The target is CopZ, a small bacterial copper chaperone.

Target sequence: MDRTVLNVEGMSCSHCVNAIKKAVGALDGVSTVTVDLKGKTVTVEFDGSKVSLDRIKTEIEDQGYEVV

The starting binder is a helical minibinder of 93 residues: SNLSPGERQAQIRRLLGELMDGVRVLIEYLRKPDLSKIHLSRSVIDLTYIIDEIDRLAALGGYAGDPAVAKHRRMAVETRAKAQRRIRALEAQ

A model of the two together, with the target as the first chain:
């Protein structure tokens, strides 16, 4: 089980937390998605054999948030 | 909920504070001059949510006349309008 902490810009409120959790959490192989609004981070625990880090980043970008 | 009236009032005040913080986050984020249409559009959606929630919570908690709440609501509306203009400018290119 792999774990990554992504720096994400543009997250302003609980509405964006839910959008990110739903979109990333729906990816096969993702077990945990934790959003820290004040820290501007999204932490993902995932099975790297099922889903890539690049796919996770793309999913966040598709929601309209910027992975830096 | 199981909250007393005082606890409910405190919760409403806390939630309004979080929404006002969100306005300031988006103001700072939108200072970036090269945001894509996707990022600008997301900010518009999020500001619309924030404005609606400010209105709902201010009415519920009796904060409709509160100066800080009113100021941040105005800031959110103005910021959203600026983002919408940036989107239109990108669409015209």
């Amino acid at each position: 089980m792999d774990r990554t902490v992504l720096n994400v810009e543009g997250m302003s409120c609980s509405h964006c937390v839910n959008a990110i959790k739903k979109a990333v959490g729906a990816l096969d192989g993702v077990s945990t998605v934790t959003v820290d609004l004040k820290g501007k981070t999204v932490t993902v625990e995932f099975d790297g054999s099922k889903v890539s880090l690049d796919r996770i980043k793309t999913e966040i970008e598709d929601q309209g948030y910027e992975v830096v | 909920s199981n909250l007393s009236p005082g606890e409910r009032q405190a919760q409403i005040r806390r939630l309004l504070g979080e929404l006002m913080d969100g306005v300031r986050v988006l103001i700072e984020y939108l200072r970036k001059p090269d945001l894509s249409k996707i990022h600008l559009s997301r900010s518009v959606i999020d500001l619309t949510y924030i404005i609606d929630e400010i209105d709902r919570l201010a009415a519920l908690g009796g904060y409709a006349g509160d100066p800080a709440v009113a100021k941040h609501r105005r800031m959110a509306v103005e910021t959203r309008a600026k983002a919408q203009r940036r989107i239109r400018a990108l669409e015209a290119q």

The site on CopZ takes in the loop and helix from E9 to A19, the nearby L37 and K40, and the stretch from E61 to E66. All structures here are computed, and each mutation's effect is inferred from those predictions rather than measured. Mutations are always in the binder, and each variant is built from the incumbent, the best design so far.

## Variant 1

Problem: G22, in helix 1, grazes target S12. Relative to the starting design, would G22R be expected to raise or lower binding?

Solution: Lower it sharply, most likely. No reliable bound arrangement emerges, perhaps because there is little room for a side chain so near the target's loop. The starting design stays.

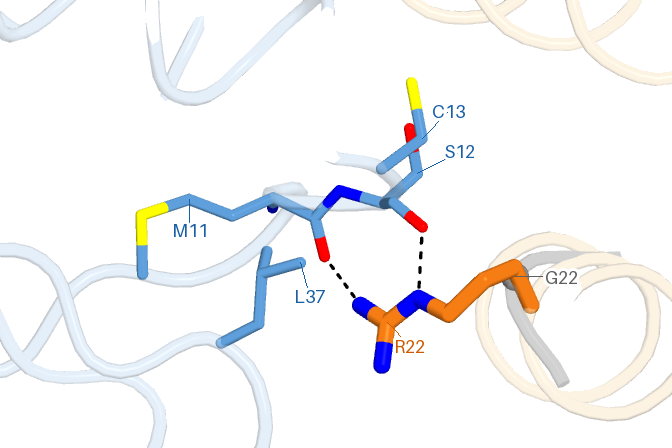
G22R near target M11, S12, C13 and L37, with the old side chain gray, the new one orange and target residues blue. Each close-up shows one of several predicted models, with close polar atoms joined by dashes; only those that persist from model to model count as bonds in the text.

## Variant 2

Problem: Loop residue L35 brushes target E66, and R42 in helix 2 rests against target G64 and Y65. Is the L35P, R42P variant expected to keep, gain or lose binding?

Solution: It is likely to lose a great deal, and is discarded. The complex becomes uncertain. Proline removes the arginine's contacts and may distort helix 2, though the two mutations are not tested separately.

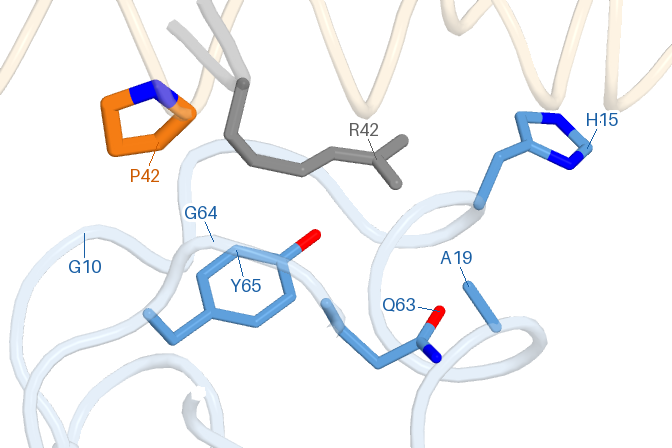
R42P with target Q63, G64 and Y65.

## Variant 3

Problem: R56, in helix 2, has no lasting contact with CopZ. Identify the impact of R56E on binding strength.

Solution: Predicted strength is essentially unaffected, and the incumbent stays. Glutamate makes no stable contact either, which probably explains why the charge reversal is tolerated.

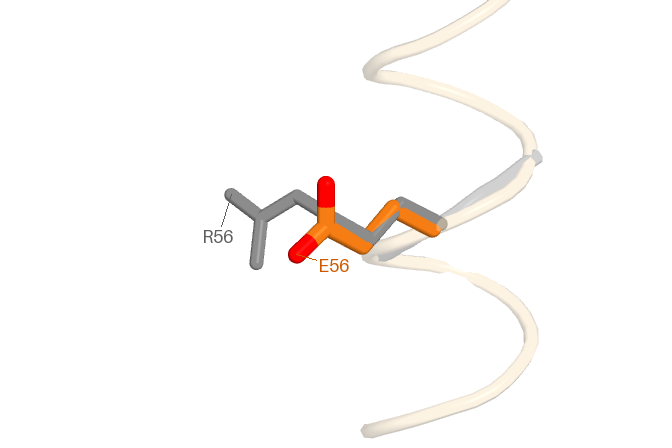
R56E, with no target residue near enough to draw.

## Variant 4

Problem: In helix 2, H39 hydrogen-bonds to target E61 and lies against G64, Y65 and E66, while the binder's D46 hydrogen-bonds to target Y65. Predict the consequence of H39A with D46F for target engagement.

Solution: Probably much weaker engagement, so neither is kept. The binder cannot be placed with confidence. Neither new side chain can form the old hydrogen bonds, and either loss could be responsible.

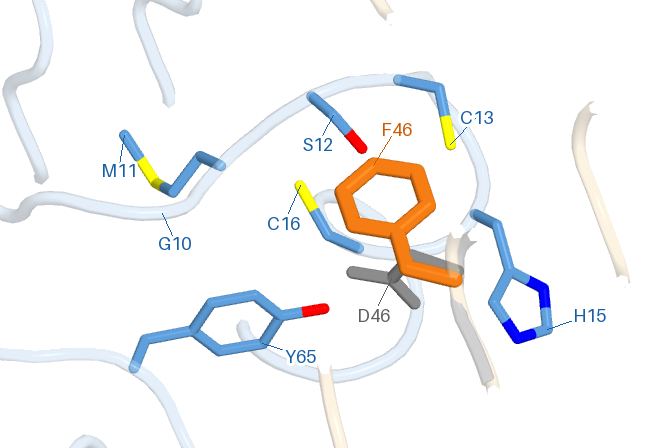
D46F laid onto the earlier design's pose, near target C13, H15, C16 and Y65.

## Variant 5

Problem: R42 lies against target G64 and Y65. Relative to the incumbent, would R42W be expected to raise or lower binding?

Solution: Lower it greatly, most likely, and arginine stays. No dependable complex is predicted. A broad, rigid ring seems a poor substitute for a flexible, positively charged side chain on this surface.

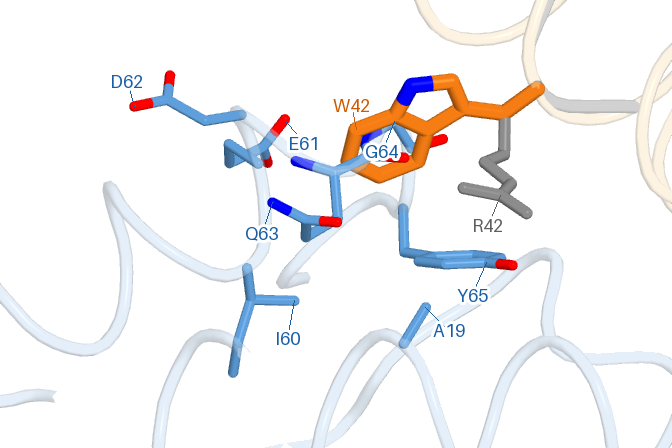
R42W laid onto the earlier design's pose, beside target A19 and I60 through Y65.

## Variant 6

Problem: I38, in helix 2, only skims target E61 and G64. Is the I38K variant expected to keep, gain or lose binding?

Solution: It is likely to gain binding, and becomes the incumbent. K38 settles against target D62 and G64 and forms a salt bridge with D62. The gain plausibly comes from replacing an underused hydrophobic group with a charge that complements this acidic stretch.

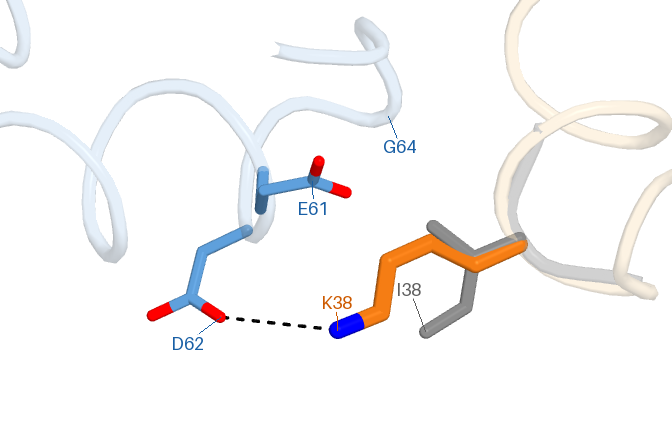
I38K with target E61, D62 and G64.

## Variant 7

Problem: Y29, in helix 1, sits against target E9 and G10 and hydrogen-bonds to target E66. The binder's D46 bonds to target Y65. Identify the impact of Y29R with D46I on binding strength.

Solution: Predicted strength falls steeply, and both are dropped. No trustworthy pose remains. Losing the aromatic packing, the aspartate's hydrogen bond or both could account for this.

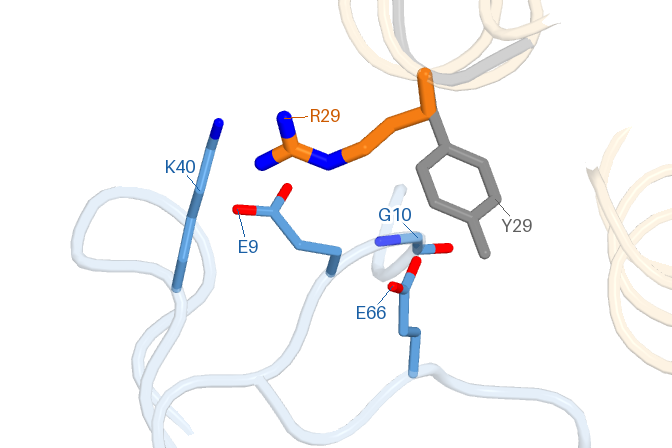
Y29R laid onto the earlier design's pose, near target E9, G10, K40 and E66.

## Variant 8

Problem: H39 hydrogen-bonds to target E61 and touches target G64 through E66. Predict the consequence of H39N for target engagement.

Solution: Probably no real change, so the incumbent stands. N39 hydrogen-bonds to the backbone of target G64. Binder R42 gains a hydrogen bond to target Q63, while Y29 loses its bond to target E66. One set of polar contacts appears to compensate for another.

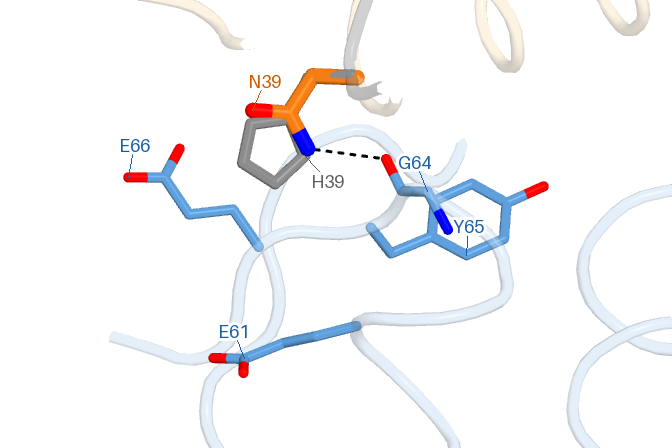
H39N with target E61, G64, Y65 and E66.

## Variant 9

Problem: Y29 contacts target E9, G10 and E66, and I45 in helix 2 just reaches target H15. Would Y29P with I45V be expected to raise or lower binding relative to the incumbent?

Solution: Lower it substantially, most likely, and the pair is set aside. The binding arrangement becomes unclear. Proline removes the ring and may disturb helix 1, although a cost from the smaller valine cannot be excluded.

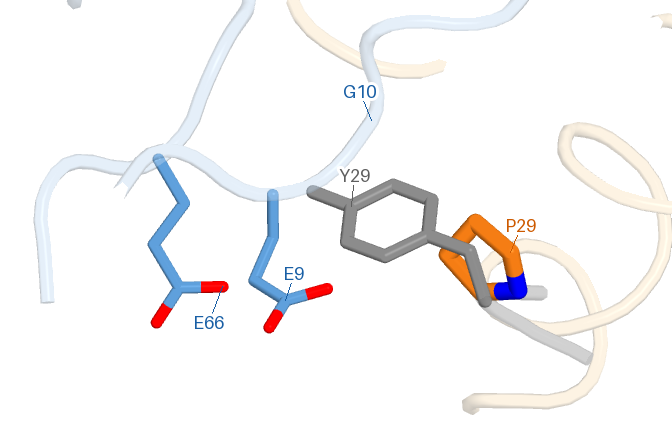
Y29P with target E9, G10 and E66.

## Variant 10

Problem: R85, in helix 3, makes no consistent target contact. Is the R85E variant expected to keep, gain or lose binding?

Solution: It is likely to keep it, and the incumbent is unchanged. E85 also stays out of the interface, so charge here seems to matter little.

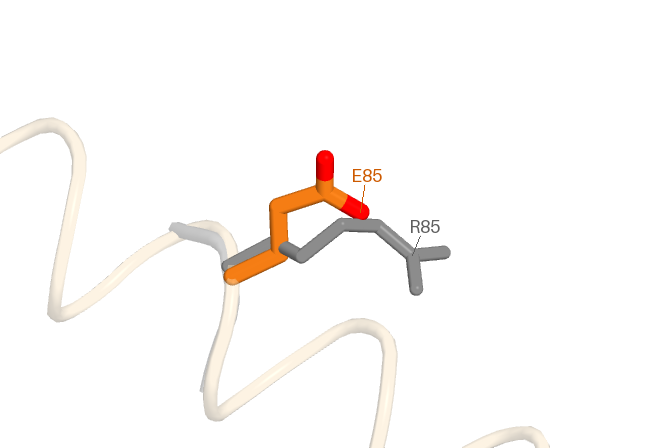
R85E, with no target residue within drawing range.

## Variant 11

Problem: L35, in the loop before helix 2, lightly touches target E66. Identify the impact of L35F on binding strength.

Solution: Computed strength is about the same, and leucine stays. F35 finds no regular partner. Binder Y29 trades its hydrogen bond to target E66 for one to the G64 backbone, H39 loses contact with target E66, and R42 gains contact with target Q63. These shifts may cancel out.

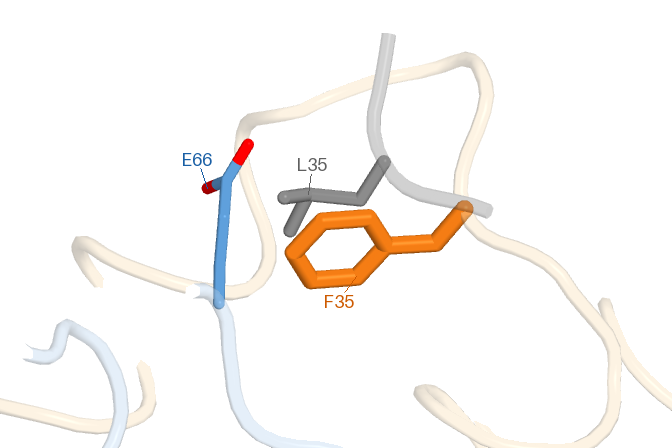
L35F with target E66.

## Variant 12

Problem: G22 makes only glancing contact with target S12. Predict the consequence of G22N for target engagement.

Solution: Probably far weaker engagement, so glycine is retained. Yet N22 hydrogen-bonds to the backbone of target S12 and presses against S12 and C13. The contacts do not explain the loss, since the shifts at binder Y29 and R42 also occur harmlessly in variant 8. Together with G22R, this suggests that added bulk crowds the target's loop.

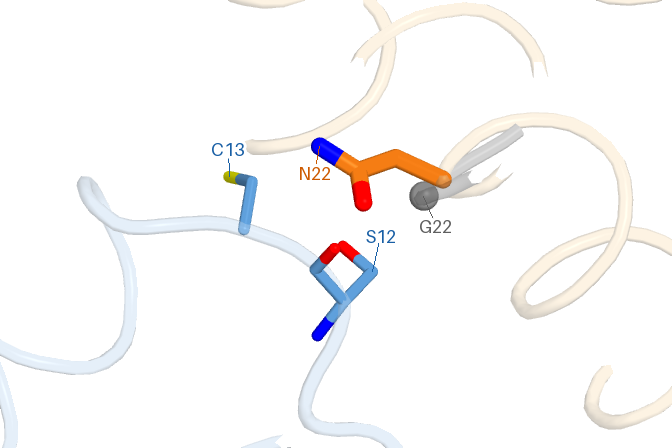
G22N with target S12 and C13.

## Variant 13

Problem: K38 forms a salt bridge with target D62. R42 hydrogen-bonds to the backbone of target Q63 and lies along G64 and Y65. Relative to the incumbent, would K38H with R42W be expected to raise or lower binding?

Solution: Lower it markedly, most likely, and neither is adopted. No convincing complex appears. R42W is damaging alone in variant 5 and may suffice here, while a mostly neutral histidine would also weaken the charge pairing.

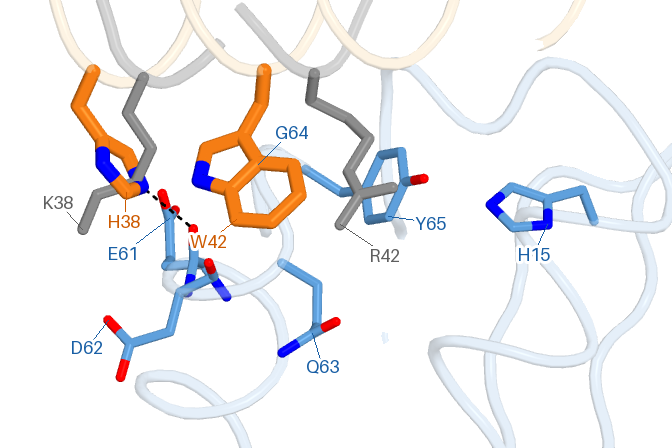
R42W and K38H with target H15 and E61 through Y65.

## Variant 14

Problem: R42 and D46, a helical turn apart, both contact target Y65. Is the R42Y, D46I variant expected to keep, gain or lose binding?

Solution: It is likely to lose heavily, and the incumbent holds. The binder's placement is unresolved. Every variant that alters either residue fares badly, which suggests that both suit this patch, although D46 is never changed alone.

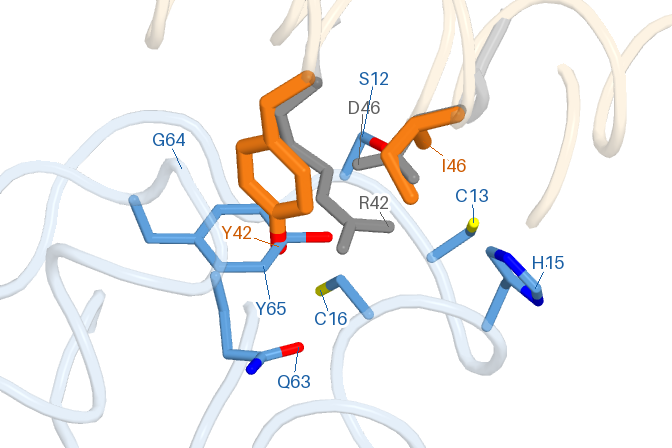
R42Y and D46I laid onto the earlier design's pose, near target C13, C16, Q63, G64 and Y65.

## Variant 15

Problem: L26, in helix 1, leans on target S12, and I45 grazes target H15. Identify the impact of L26F with I45H on binding strength.

Solution: Modelled strength decreases greatly, and both are rejected. F26 still meets target S12, and H45 now rests against target H15. Y29 loses its hydrogen bond to target E66, but that is tolerated elsewhere, so the contacts offer no clear cause. One or both rings may fit poorly.

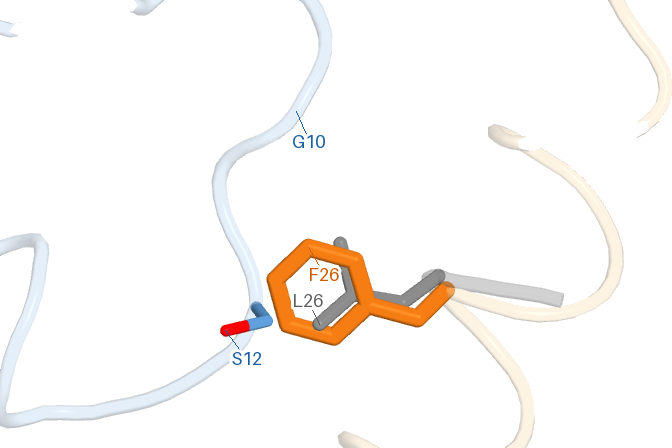
L26F with target G10 and S12.

## Variant 16

Problem: H39 hydrogen-bonds to target E61 and lies against G64, Y65 and E66. Predict the consequence of H39K for target engagement.

Solution: Probably stronger engagement, and H39K joins I38K in the incumbent. K39 forms salt bridges with target E61 and E66 and still touches G64. Among other shifts, binder K32 moves its salt bridge from target E66 to E9, and Y29 moves its hydrogen bond to the backbone of target G64. Since neutral asparagine only matches histidine, lysine's charge and reach are the likely advantage.

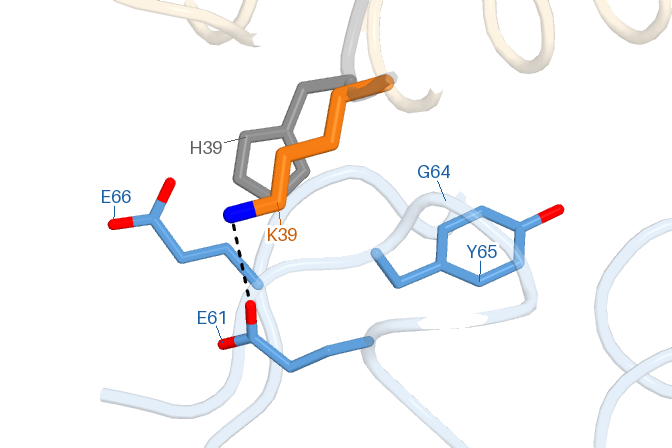
H39K with target E61, G64, Y65 and E66.

## Variant 17

Problem: Neither L15 in helix 1 nor R85 in helix 3 has a stable target contact. Relative to the incumbent, would L15E with R85E be expected to raise or lower binding?

Solution: Neither; binding would likely be unchanged, and the incumbent remains. The new glutamates do not engage CopZ. A hydrogen bond from binder Y49 to target S14 disappears, apparently at little cost.

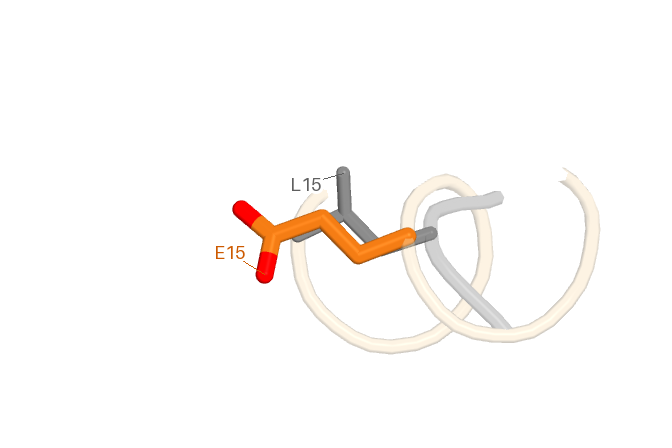
L15E, with no target residue close enough to show.

## Variant 18

Problem: D52, in helix 2, has no regular partner on CopZ. Is the D52E variant expected to keep, gain or lose binding?

Solution: It is likely to keep it, and is not carried forward. The longer side chain has the same charge and still makes no lasting contact, so the target probably sees little difference.

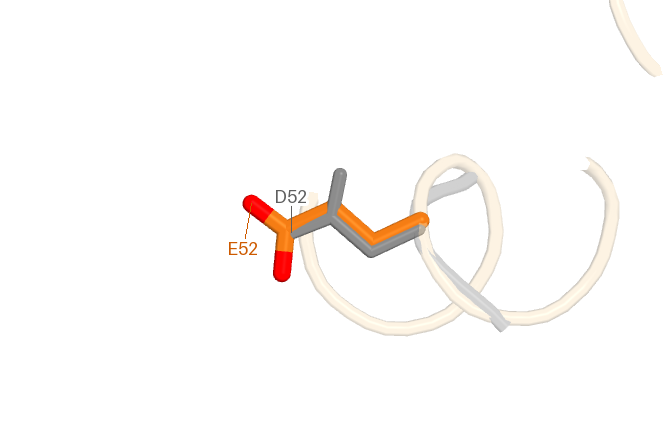
D52E, with no target residue near enough to draw.

## Variant 19

Problem: E28 in helix 1 and P67 in helix 3 both lack persistent target contacts. Identify the impact of E28R with P67A on binding strength.

Solution: Predicted strength increases, and both enter the incumbent. R28 lies near target K40, a like charge, and A67 has no stable contact, so their own contacts do not explain the gain. Elsewhere, binder E18 gains a hydrogen bond to target S14, and D46 and I50 settle against target C16. Binder V25, K32 and Y49 lose contacts with target S12, E9 and S14, respectively. The binder may seat itself differently, but neither mutation can be credited alone.

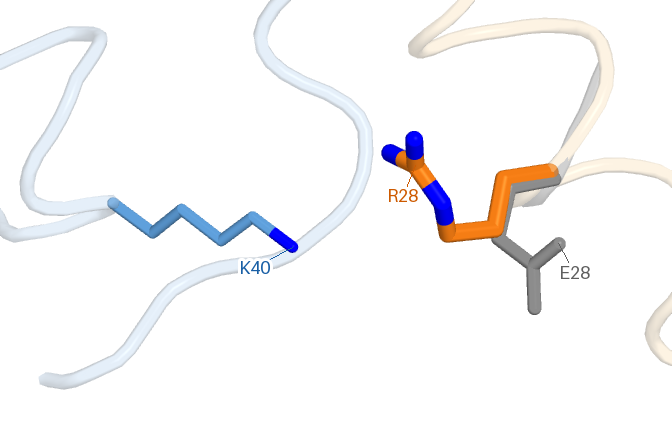
E28R with target K40.

## What CopZ wants from a binder

The best design overall carries E28R, I38K, H39K and P67A: SNLSPGERQAQIRRLLGELMDGVRVLIRYLRKPDLSKKKLSRSVIDLTYIIDEIDRLAALGGYAGDAAVAKHRRMAVETRAKAQRRIRALEAQ

It is predicted to bind far better than the starting design, and its interface is modelled with confidence.

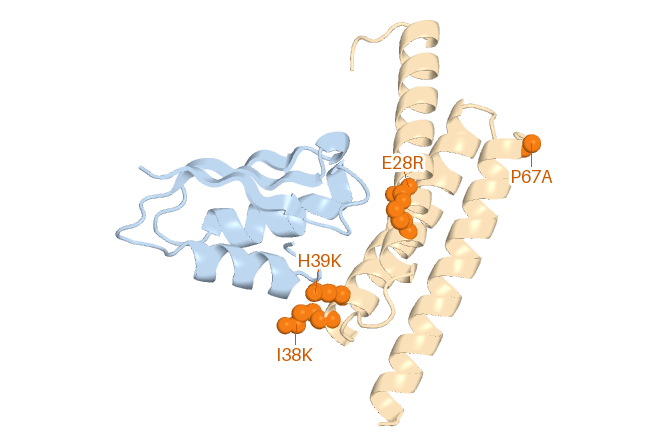
The final complex, with the target pale blue, the binder pale orange and side chains that differ from the start as orange spheres.

The predictions favor long, positive side chains facing the target's acidic stretch: lysine at binder position 38 for target D62, and at 39 for target E61 and E66, with binder K32 also pairing with E66. They favor keeping R42 along target Q63, G64 and Y65. Binder D46, hydrogen-bonded to target Y65, and the aromatic Y29, over target E9 and G10, also look worth keeping, though that evidence comes from paired mutations. E28R and P67A are supported only together.

Around the target's cysteine-bearing loop, the modelled interface relies largely on packing: binder L26 on target G10 and S12, Y49 on target C13 and H15, and I50 on target C16. Binder E18 adds a hydrogen bond to target S14. The changes tried at binder positions 15, 35, 52, 56 and 85 make little predicted difference.

The predictions disfavor larger side chains in place of binder G22, aromatic replacements for R42, and the variants that put proline at interface positions, a hydrophobic residue at 46, or rings at both 26 and 45.